# Mutating a nanobody against a Schistosomatidae ADF-H domain protein

Target, an ADF-H domain-containing protein from Schistosomatidae (possibly one domain of it): MSELRVAEISEDTADNLKKFKFRKSQNTVALILKIDKEALKIEPEQILEDITLNNLKDSLPYHQPRYILLSYRYEKEDGRVAFPYCLLFSTPMGSATNLKMMYTTSLTNLMHKSGVTKVFELRDLEELSDEWLQENLDRTT

Starting nanobody: QVQLQESGGGLVQAGGSLRLSCAASGSVTGLNVLTWYRQAPGKQREWVATMINENMPVYASSVEGRFTLSRDNAKNTVYLQMNSLKPEDTAVYYCNLRQGGVNYWGQGTQVTVSS

In silico complex, binder last:
């Protein structure tokens, strides 16, 4: 018998997920979540409204994982605008192995509570772009 | 209520390949977050890879590019294909399934990579 270190959803995160899910925005919005290793809880770190993916990239650490819930403004070729809801799992190369493990094994709790079905791993922050995200979103439809 | 059984371990030369299987039985509701760990003698257990869902495997940096996860839902089995094996991959490999807040562990399968 061995104990896995799995983080649970904090009350603050649950509240922010509810607000995120029910808000009405005409722009890209991101909720950045972090694991509190001491409490073993997933906590909200930052909410970014009316942002670009470059702004998001600038808000992410290069040496630690993060979860990012994203309501992405996606203007299609025919002019229709959609707001796909997805989860970016940032796992940059500089991240400690034990920390990457903790985020990886805790991801399902967040997927369940958030209702997200589209999850993409971002292993290199330099790859984060509209083109990258749109390709991933189009591949999963 | 869930039983896990690892298989496919053995002795192989460096550069060789093995495929490990983790078969789940009993009250299994799914294979998401099925995780492989390994433990070499005298060392702490090391995370190897996690099958988040059938479309998203995640790997430790030490095995990325060499190891590949896949699964067969009809057989309730997850596979770990291990290529380009190195002596430092020598360990007992364990699978873990977290279901209903409970961690289920297999008994492990030995992998030995000779130089």
């Amino acid at each position: 018998m061995s104990e896995l270190r799995v983080a649970e959803i904090s009350e603050d995160t649950a509240d922010n997920l509810k607000k995120f899910k029910f808000r009405k925005s005409q722009n890209t919005v991101a909720l950045i979540l972090k694991i509190d290793k001491e409490a073993l809880k997933i906590e909200p770190e930052q909410i970014l409204e009316d942002i670009t993916l470059n702004n998001l990239k600038d808000s992410l650490p290069y040496h630690q994982p993060r979860y990012i819930l994203l309501s992405y403004r996606y203007e299609k070729e025919d002019g229709r605008v959609a707001f796909p809801y997805c989860l970016l799992f940032s796992t940059p190369m500089g991240s400690a192995t034990n920390l990457k493990m903790m985020y990886t094994t805790s991801l399902t709790n967040l997927m369940h509570k958030s209702g997200v079905t589209k999850v993409f791993e971002l292993r290199d922050l330099e790859e984060l772009s509209d083109e990258w995200l749109q390709e991933n979103l189009d591949r999963t439809t | 209520q869930v039983q896990l059984q690892e298989s496919g371990g053995g002795l192989v030369q460096a550069g060789g390949s093995l495929r490990l299987s983790c078969a789940a039985s009993g009250s299994v509701t799914g294979l998401n977050v099925l995780t492989w760990y390994r433990q070499a003698p005298g060392k702490q257990r090391e995370w190897v890879a996690t099958m988040i869902n059938e479309n998203m495997p995640v790997y430790a940096s030490s095995v990325e590019g060499r190891f590949t996860l896949s699964r067969d839902n009809a057989k309730n089995t997850v596979y770990l294909q291990m290529n380009s094996l190195k002596p430092e991959d020598t360990a007992v490999y364990y699978c873990n399934l977290r279901q209903g807040g409970v961690n289920y562990w297999g008994q492990g399968t030995q992998v030995t990579v000779s130089s």

The site centers on a helical stretch of the target from T97 to H112. Beside it lie strand residues F89 and V119 to E121, loop residue R123, and the N-terminal segment from M1 to V6. Numbering is sequential along each chain, with no antibody scheme applied.

All structures and binding effects here are computed, and none is measured. Each step makes one binder mutation in the current lead, meaning the best design so far.

## Step 1: R98->Y

Binder R98, in CDR3, rests against target V6. Introducing R98->Y raises the predicted affinity, and the mutation is kept.

Tyrosine still touches V6, and binder N103 gains a hydrogen bond to target E3. An aromatic ring probably suits the nonpolar valine better than a flexible, charged chain does.

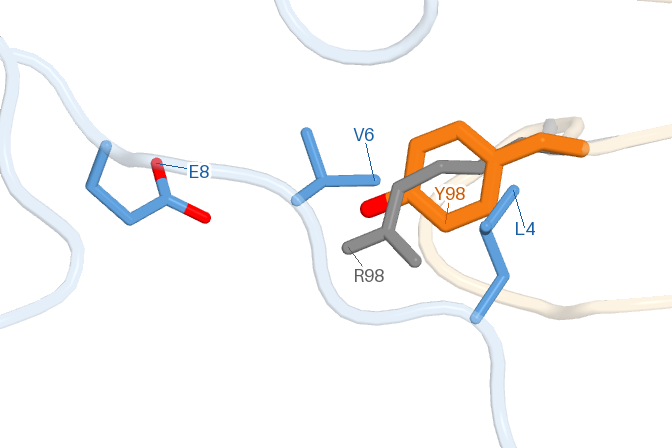
R98->Y near target L4, V6 and E8, with the old side chain in gray, the new one in orange and target residues in blue. Throughout, dashed lines are the polar contacts of just the one model drawn; the text goes by what most predictions agree on, which may be fewer bonds.

## Step 2: N103->S

N103, also in CDR3, hydrogen-bonds to target E3 and lies against L4. The N103->S variant's modelled binding parallels the current lead's, so asparagine stays.

Serine loses the hydrogen bond and only grazes L4, which suggests that these contacts contribute little.

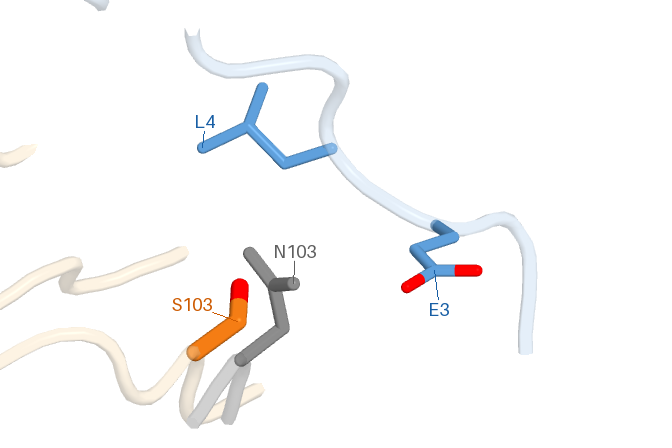
N103->S beside target E3 and L4.

## Step 3: N103->D

This mutation puts an acid in place of the same asparagine, next to target E3 and L4. If N103->D is tested, it is expected to come out far behind the current lead.

No reliable binding pose emerges. Since serine is tolerated, the likely trouble is charge: aspartate is nearly the same shape as asparagine but would repel E3.

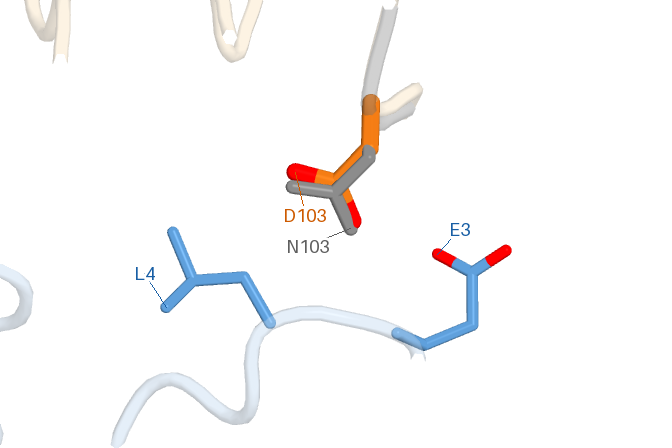
N103->D laid onto the earlier design's pose, with target E3 and L4.

## Step 4: M56->Y

Binder M56, in CDR2, nestles among target F89, L107, V119 and E121. For predicted binding, M56->Y makes the nanobody far inferior to the current lead.

The model cannot place this variant with confidence. Methionine can bend to fit between helix and strands, where a rigid ring probably cannot.

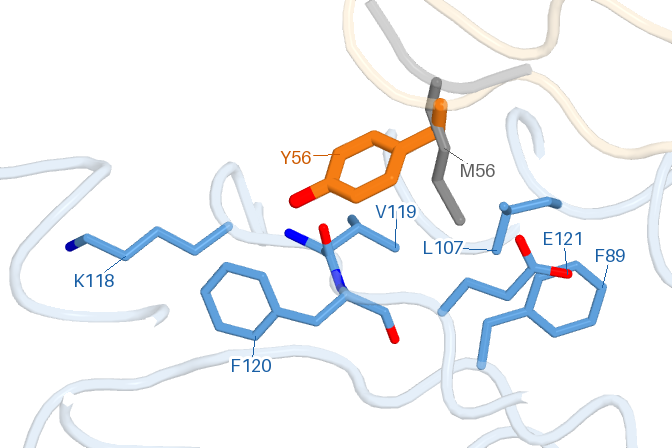
M56->Y overlaid on the earlier pose, among target F89, L107 and K118 to E121.

## Step 5: Y59->F

Y59, in CDR2, hydrogen-bonds to target K100 through its backbone. Introducing Y59->F leaves the predicted affinity about the same, and tyrosine stays.

The backbone bond survives, and binder Y37 picks up target M101. The hydroxyl seems dispensable, as you would expect for a main-chain contact.

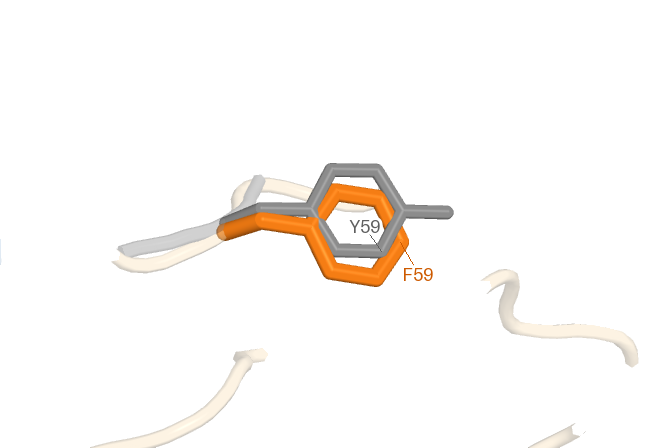
Y59->F, with no target residue near enough to draw.

## Step 6: T50->Y

T50, in CDR2, sits against T104 on the target helix. The T50->Y variant is predicted to underperform the current lead by a wide margin.

It yields no trustworthy pose. Threonine already reaches the helix, so tyrosine likely has too little room.

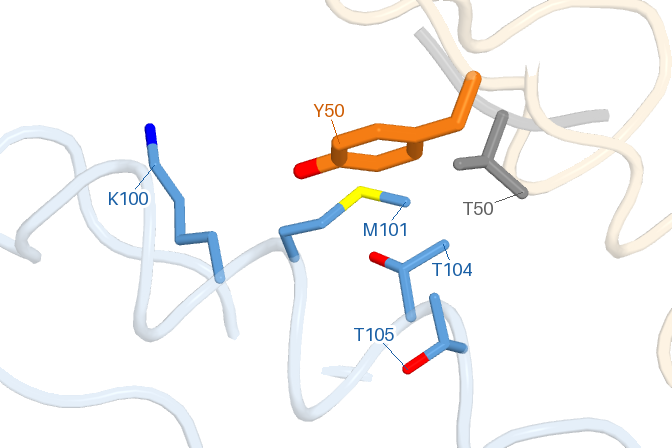
T50->Y near target K100, M101, T104 and T105.

## Step 7: I52->V

I52, in CDR2, contacts target T104 and L107. By the prediction, I52->V should come out far ahead of the current lead, and it is carried forward.

Valine keeps both contacts. Elsewhere, binder V33 reaches target T105, Y37 reaches M101, and N103 rests against E3. Removing one carbon may let the nanobody settle more snugly on the helix.

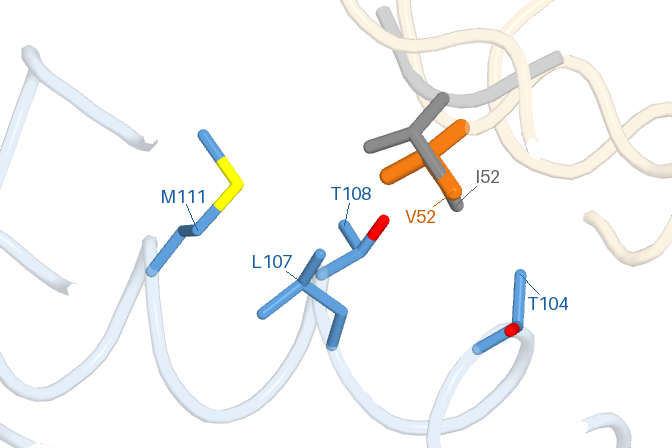
I52->V facing target T104, L107, T108 and M111.

## Step 8: N53->T

N53, in CDR2, only brushes target M111. In modelled binding, N53->T makes the nanobody superior to the current lead, so it is kept.

Threonine makes a firmer contact with M111. Its methyl group is plausibly a better partner for methionine than a polar amide is.

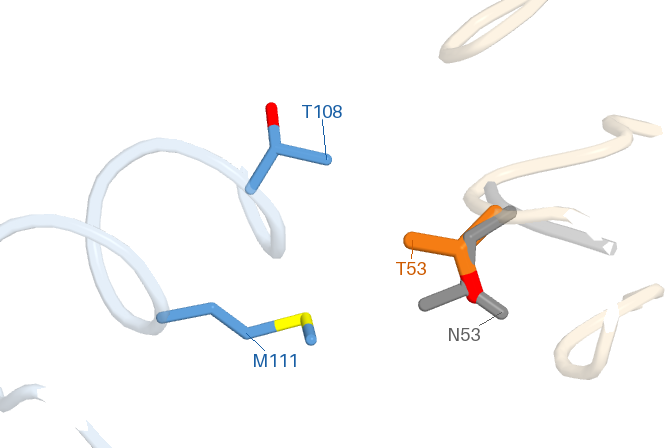
N53->T next to target T108 and M111.

## Step 9: Y98->V

Binder Y98 leans on target V6. Introducing Y98->V lowers the predicted affinity, so tyrosine stays.

Valine has no consistent contact with the target, although binder V58 gains one with target E121. Being hydrophobic is apparently not enough if the side chain is too short to reach.

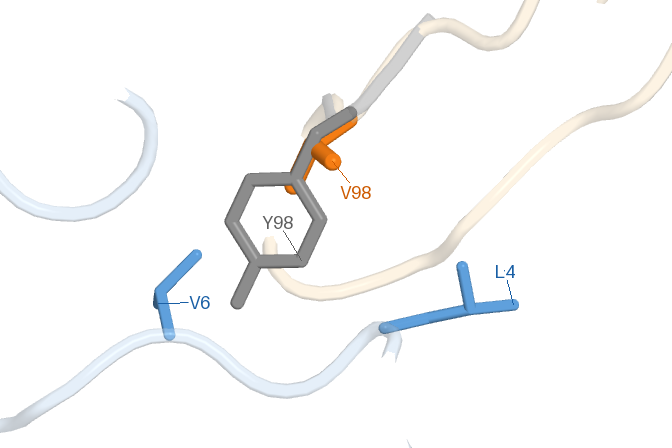
Y98->V with target L4 and V6.

## Step 10: V52->Y

Binder V52 lies against target T104 and L107. The V52->Y variant's computed binding falls far below the current lead's.

The nanobody adopts a different pose, in which the tyrosine makes no lasting target contact. The ring probably cannot fit in the original arrangement.

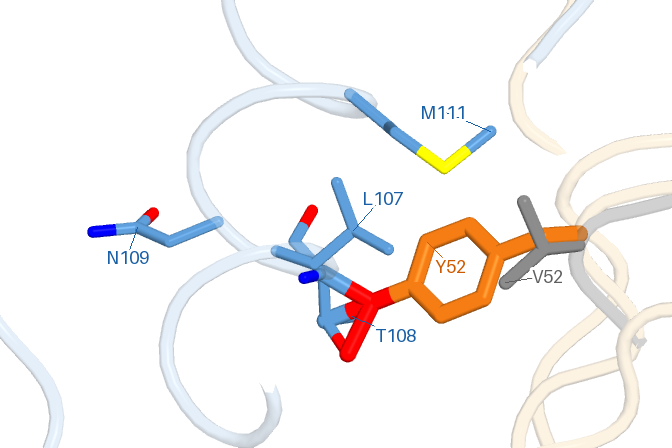
V52->Y with the old binder laid onto the new pose, near target L107, T108, N109 and M111.

## Step 11: Y98->A

Here the tyrosine touching target V6 is cut back to a methyl group. If Y98->A is tested, it is expected to come out behind the current lead.

Like valine, alanine loses hold of V6, again suggesting that this position needs reach.

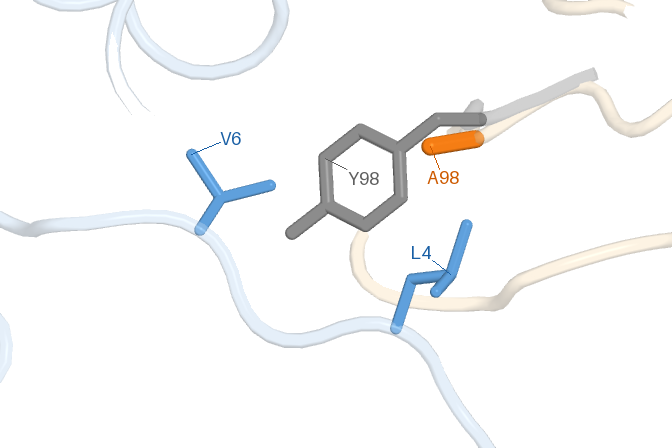
Y98->A with target L4 and V6.

## Step 12: T53->Y

Binder T53 rests on target M111. For predicted binding, T53->Y leaves the nanobody far inferior to the current lead.

Tyrosine only skims T108 and M111. Binder L31 gains target H112, Y37 gains L4, and R45 hydrogen-bonds to S2, but W47 loses T104. The bulky ring may shift the binder and loosen its central packing.

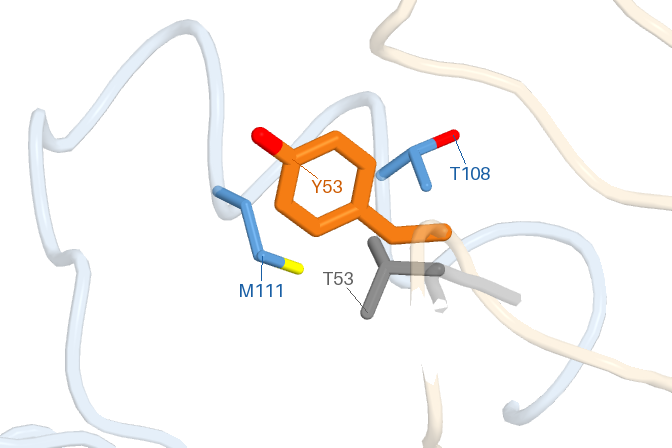
T53->Y beside target T108 and M111.

## Step 13: V33->A

V33, in CDR1, contacts target T105 and T108. Introducing V33->A raises the predicted affinity, and this variant becomes the current lead.

Alanine hardly reaches T108, but binder L31 now lies across target T108, M111 and H112. Three contacts go: binder Y37 with M101, V52 with T104, and M56 with F89. The smaller residue probably lets CDR1 approach the helix, with L31 more than repaying the losses.

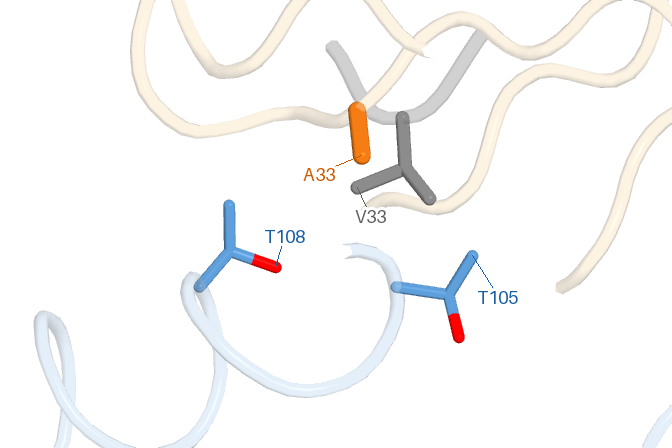
V33->A facing target T105 and T108.

## Step 14: V58->L

V58, in CDR2, sits on target K100 and T104. The V58->L variant is predicted to bind far worse than the current lead.

Leucine keeps T104 and trades K100 for F89 and E121, while binder N103 gains target L4. However, L31 loses all three of its helix contacts. The longer side chain may tilt CDR1 away from the target.

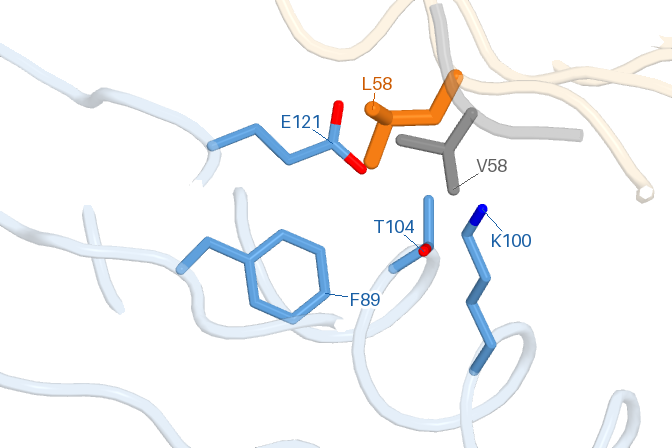
V58->L among target F89, K100, T104 and E121.

## Step 15: Y98->F

In the current lead, Y98 touches target V6 and also contacts and hydrogen-bonds to N109. The model says Y98->F should come out far behind.

Phenylalanine keeps V6 but loses N109, and L31 again comes off the helix. New contacts from binder M56 to target F89 and L107, and from N103 to L4, do not appear to compensate. Only a hydroxyl has been removed, so its bond to N109 likely helps hold this pose.

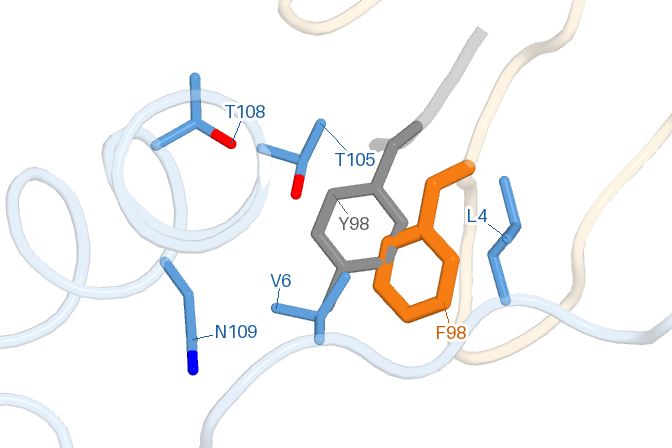
Y98->F with target L4, V6, T105, T108 and N109.

## Step 16: Y98->D

This mutation swaps the tyrosine bridging target V6 and N109 for a short acid. In computed binding, Y98->D makes the nanobody far inferior to the current lead.

Aspartate just grazes V6 and misses N109. Binder A33 gains target T108, but L31 loses its three contacts. Aspartate can accept hydrogen bonds, yet it presumably lacks the length and nonpolar surface needed here.

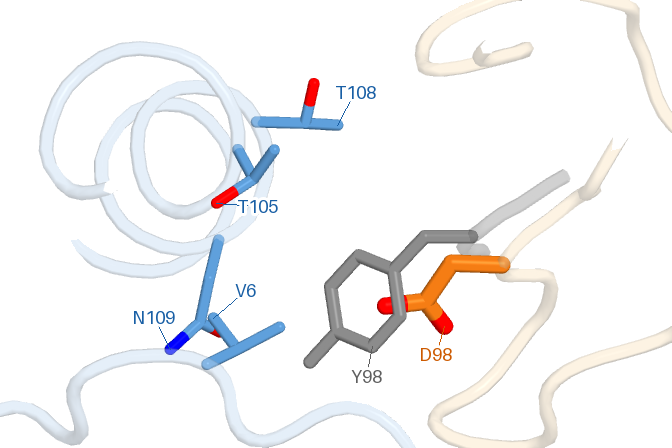
Y98->D with target V6, T105, T108 and N109.

## Step 17: V52->F

Binder V52 now contacts only target L107. Introducing V52->F sharply lowers the predicted affinity, so valine stays.

Phenylalanine touches L107, T108, M111 and V119, but binder L31 and T53 both lose M111, and Y98 loses its packing against N109. The ring seems to gain contacts by displacing its neighbors, which fits the pattern of valine ranking above isoleucine and tyrosine.

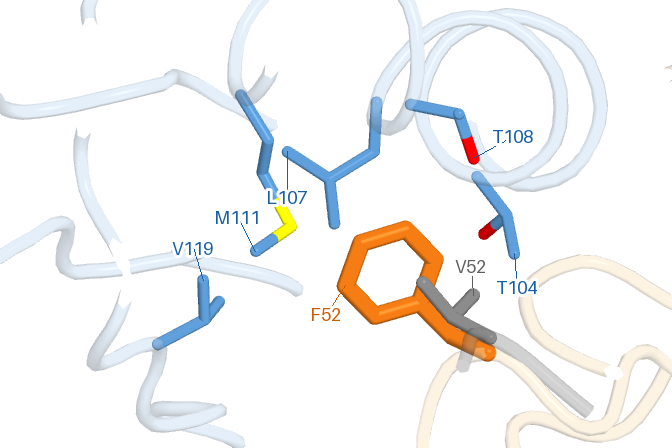
V52->F among target T104, L107, T108, M111 and V119.

## The resulting design

The best design overall comes from step 13 and carries V33->A, I52->V, N53->T and R98->Y. It is predicted to bind far better than the starting nanobody, with a confidently modelled interface.

Final sequence: QVQLQESGGGLVQAGGSLRLSCAASGSVTGLNALTWYRQAPGKQREWVATMVTENMPVYASSVEGRFTLSRDNAKNTVYLQMNSLKPEDTAVYYCNLYQGGVNYWGQGTQVTVSS

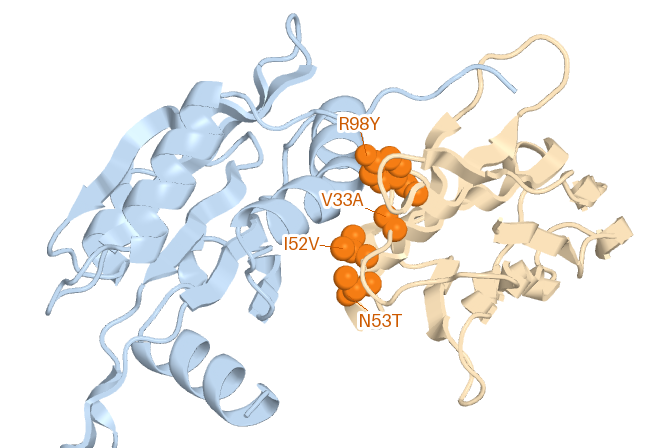
The final complex, with the target in pale blue, the binder in pale orange and the mutated side chains as orange spheres.

## What this target wants from a binder

The predictions favor a close fit along the target helix. Binder W47 covers target T97, K100, M101 and T104, while L31 covers T108, M111 and H112. Between them, compact side chains do best: alanine at 33, threonine at 50 and 53, and valine at 52 and 58. Flexible M56 is favored over tyrosine against the strand from V119 to E121.

Position 98 is where a ring is preferred, specifically tyrosine, which reaches target V6 and hydrogen-bonds to N109. Position 103 accepts a neutral polar residue, either asparagine or serine, and 59 accepts tyrosine or phenylalanine because its backbone makes the bond to K100. Binder E64 forms a salt bridge with target R123, and Y37, R45 and W105 meet the target's N-terminus, though none of these is tested by mutation.

The predictions argue against aromatic rings at 50, 52, 53 and 56, leucine at 58, an acid at 103 near target E3, and shortening Y98 or removing its hydroxyl. Judge each mutation by the whole interface, since a residue can gain contacts of its own while costing its neighbors more.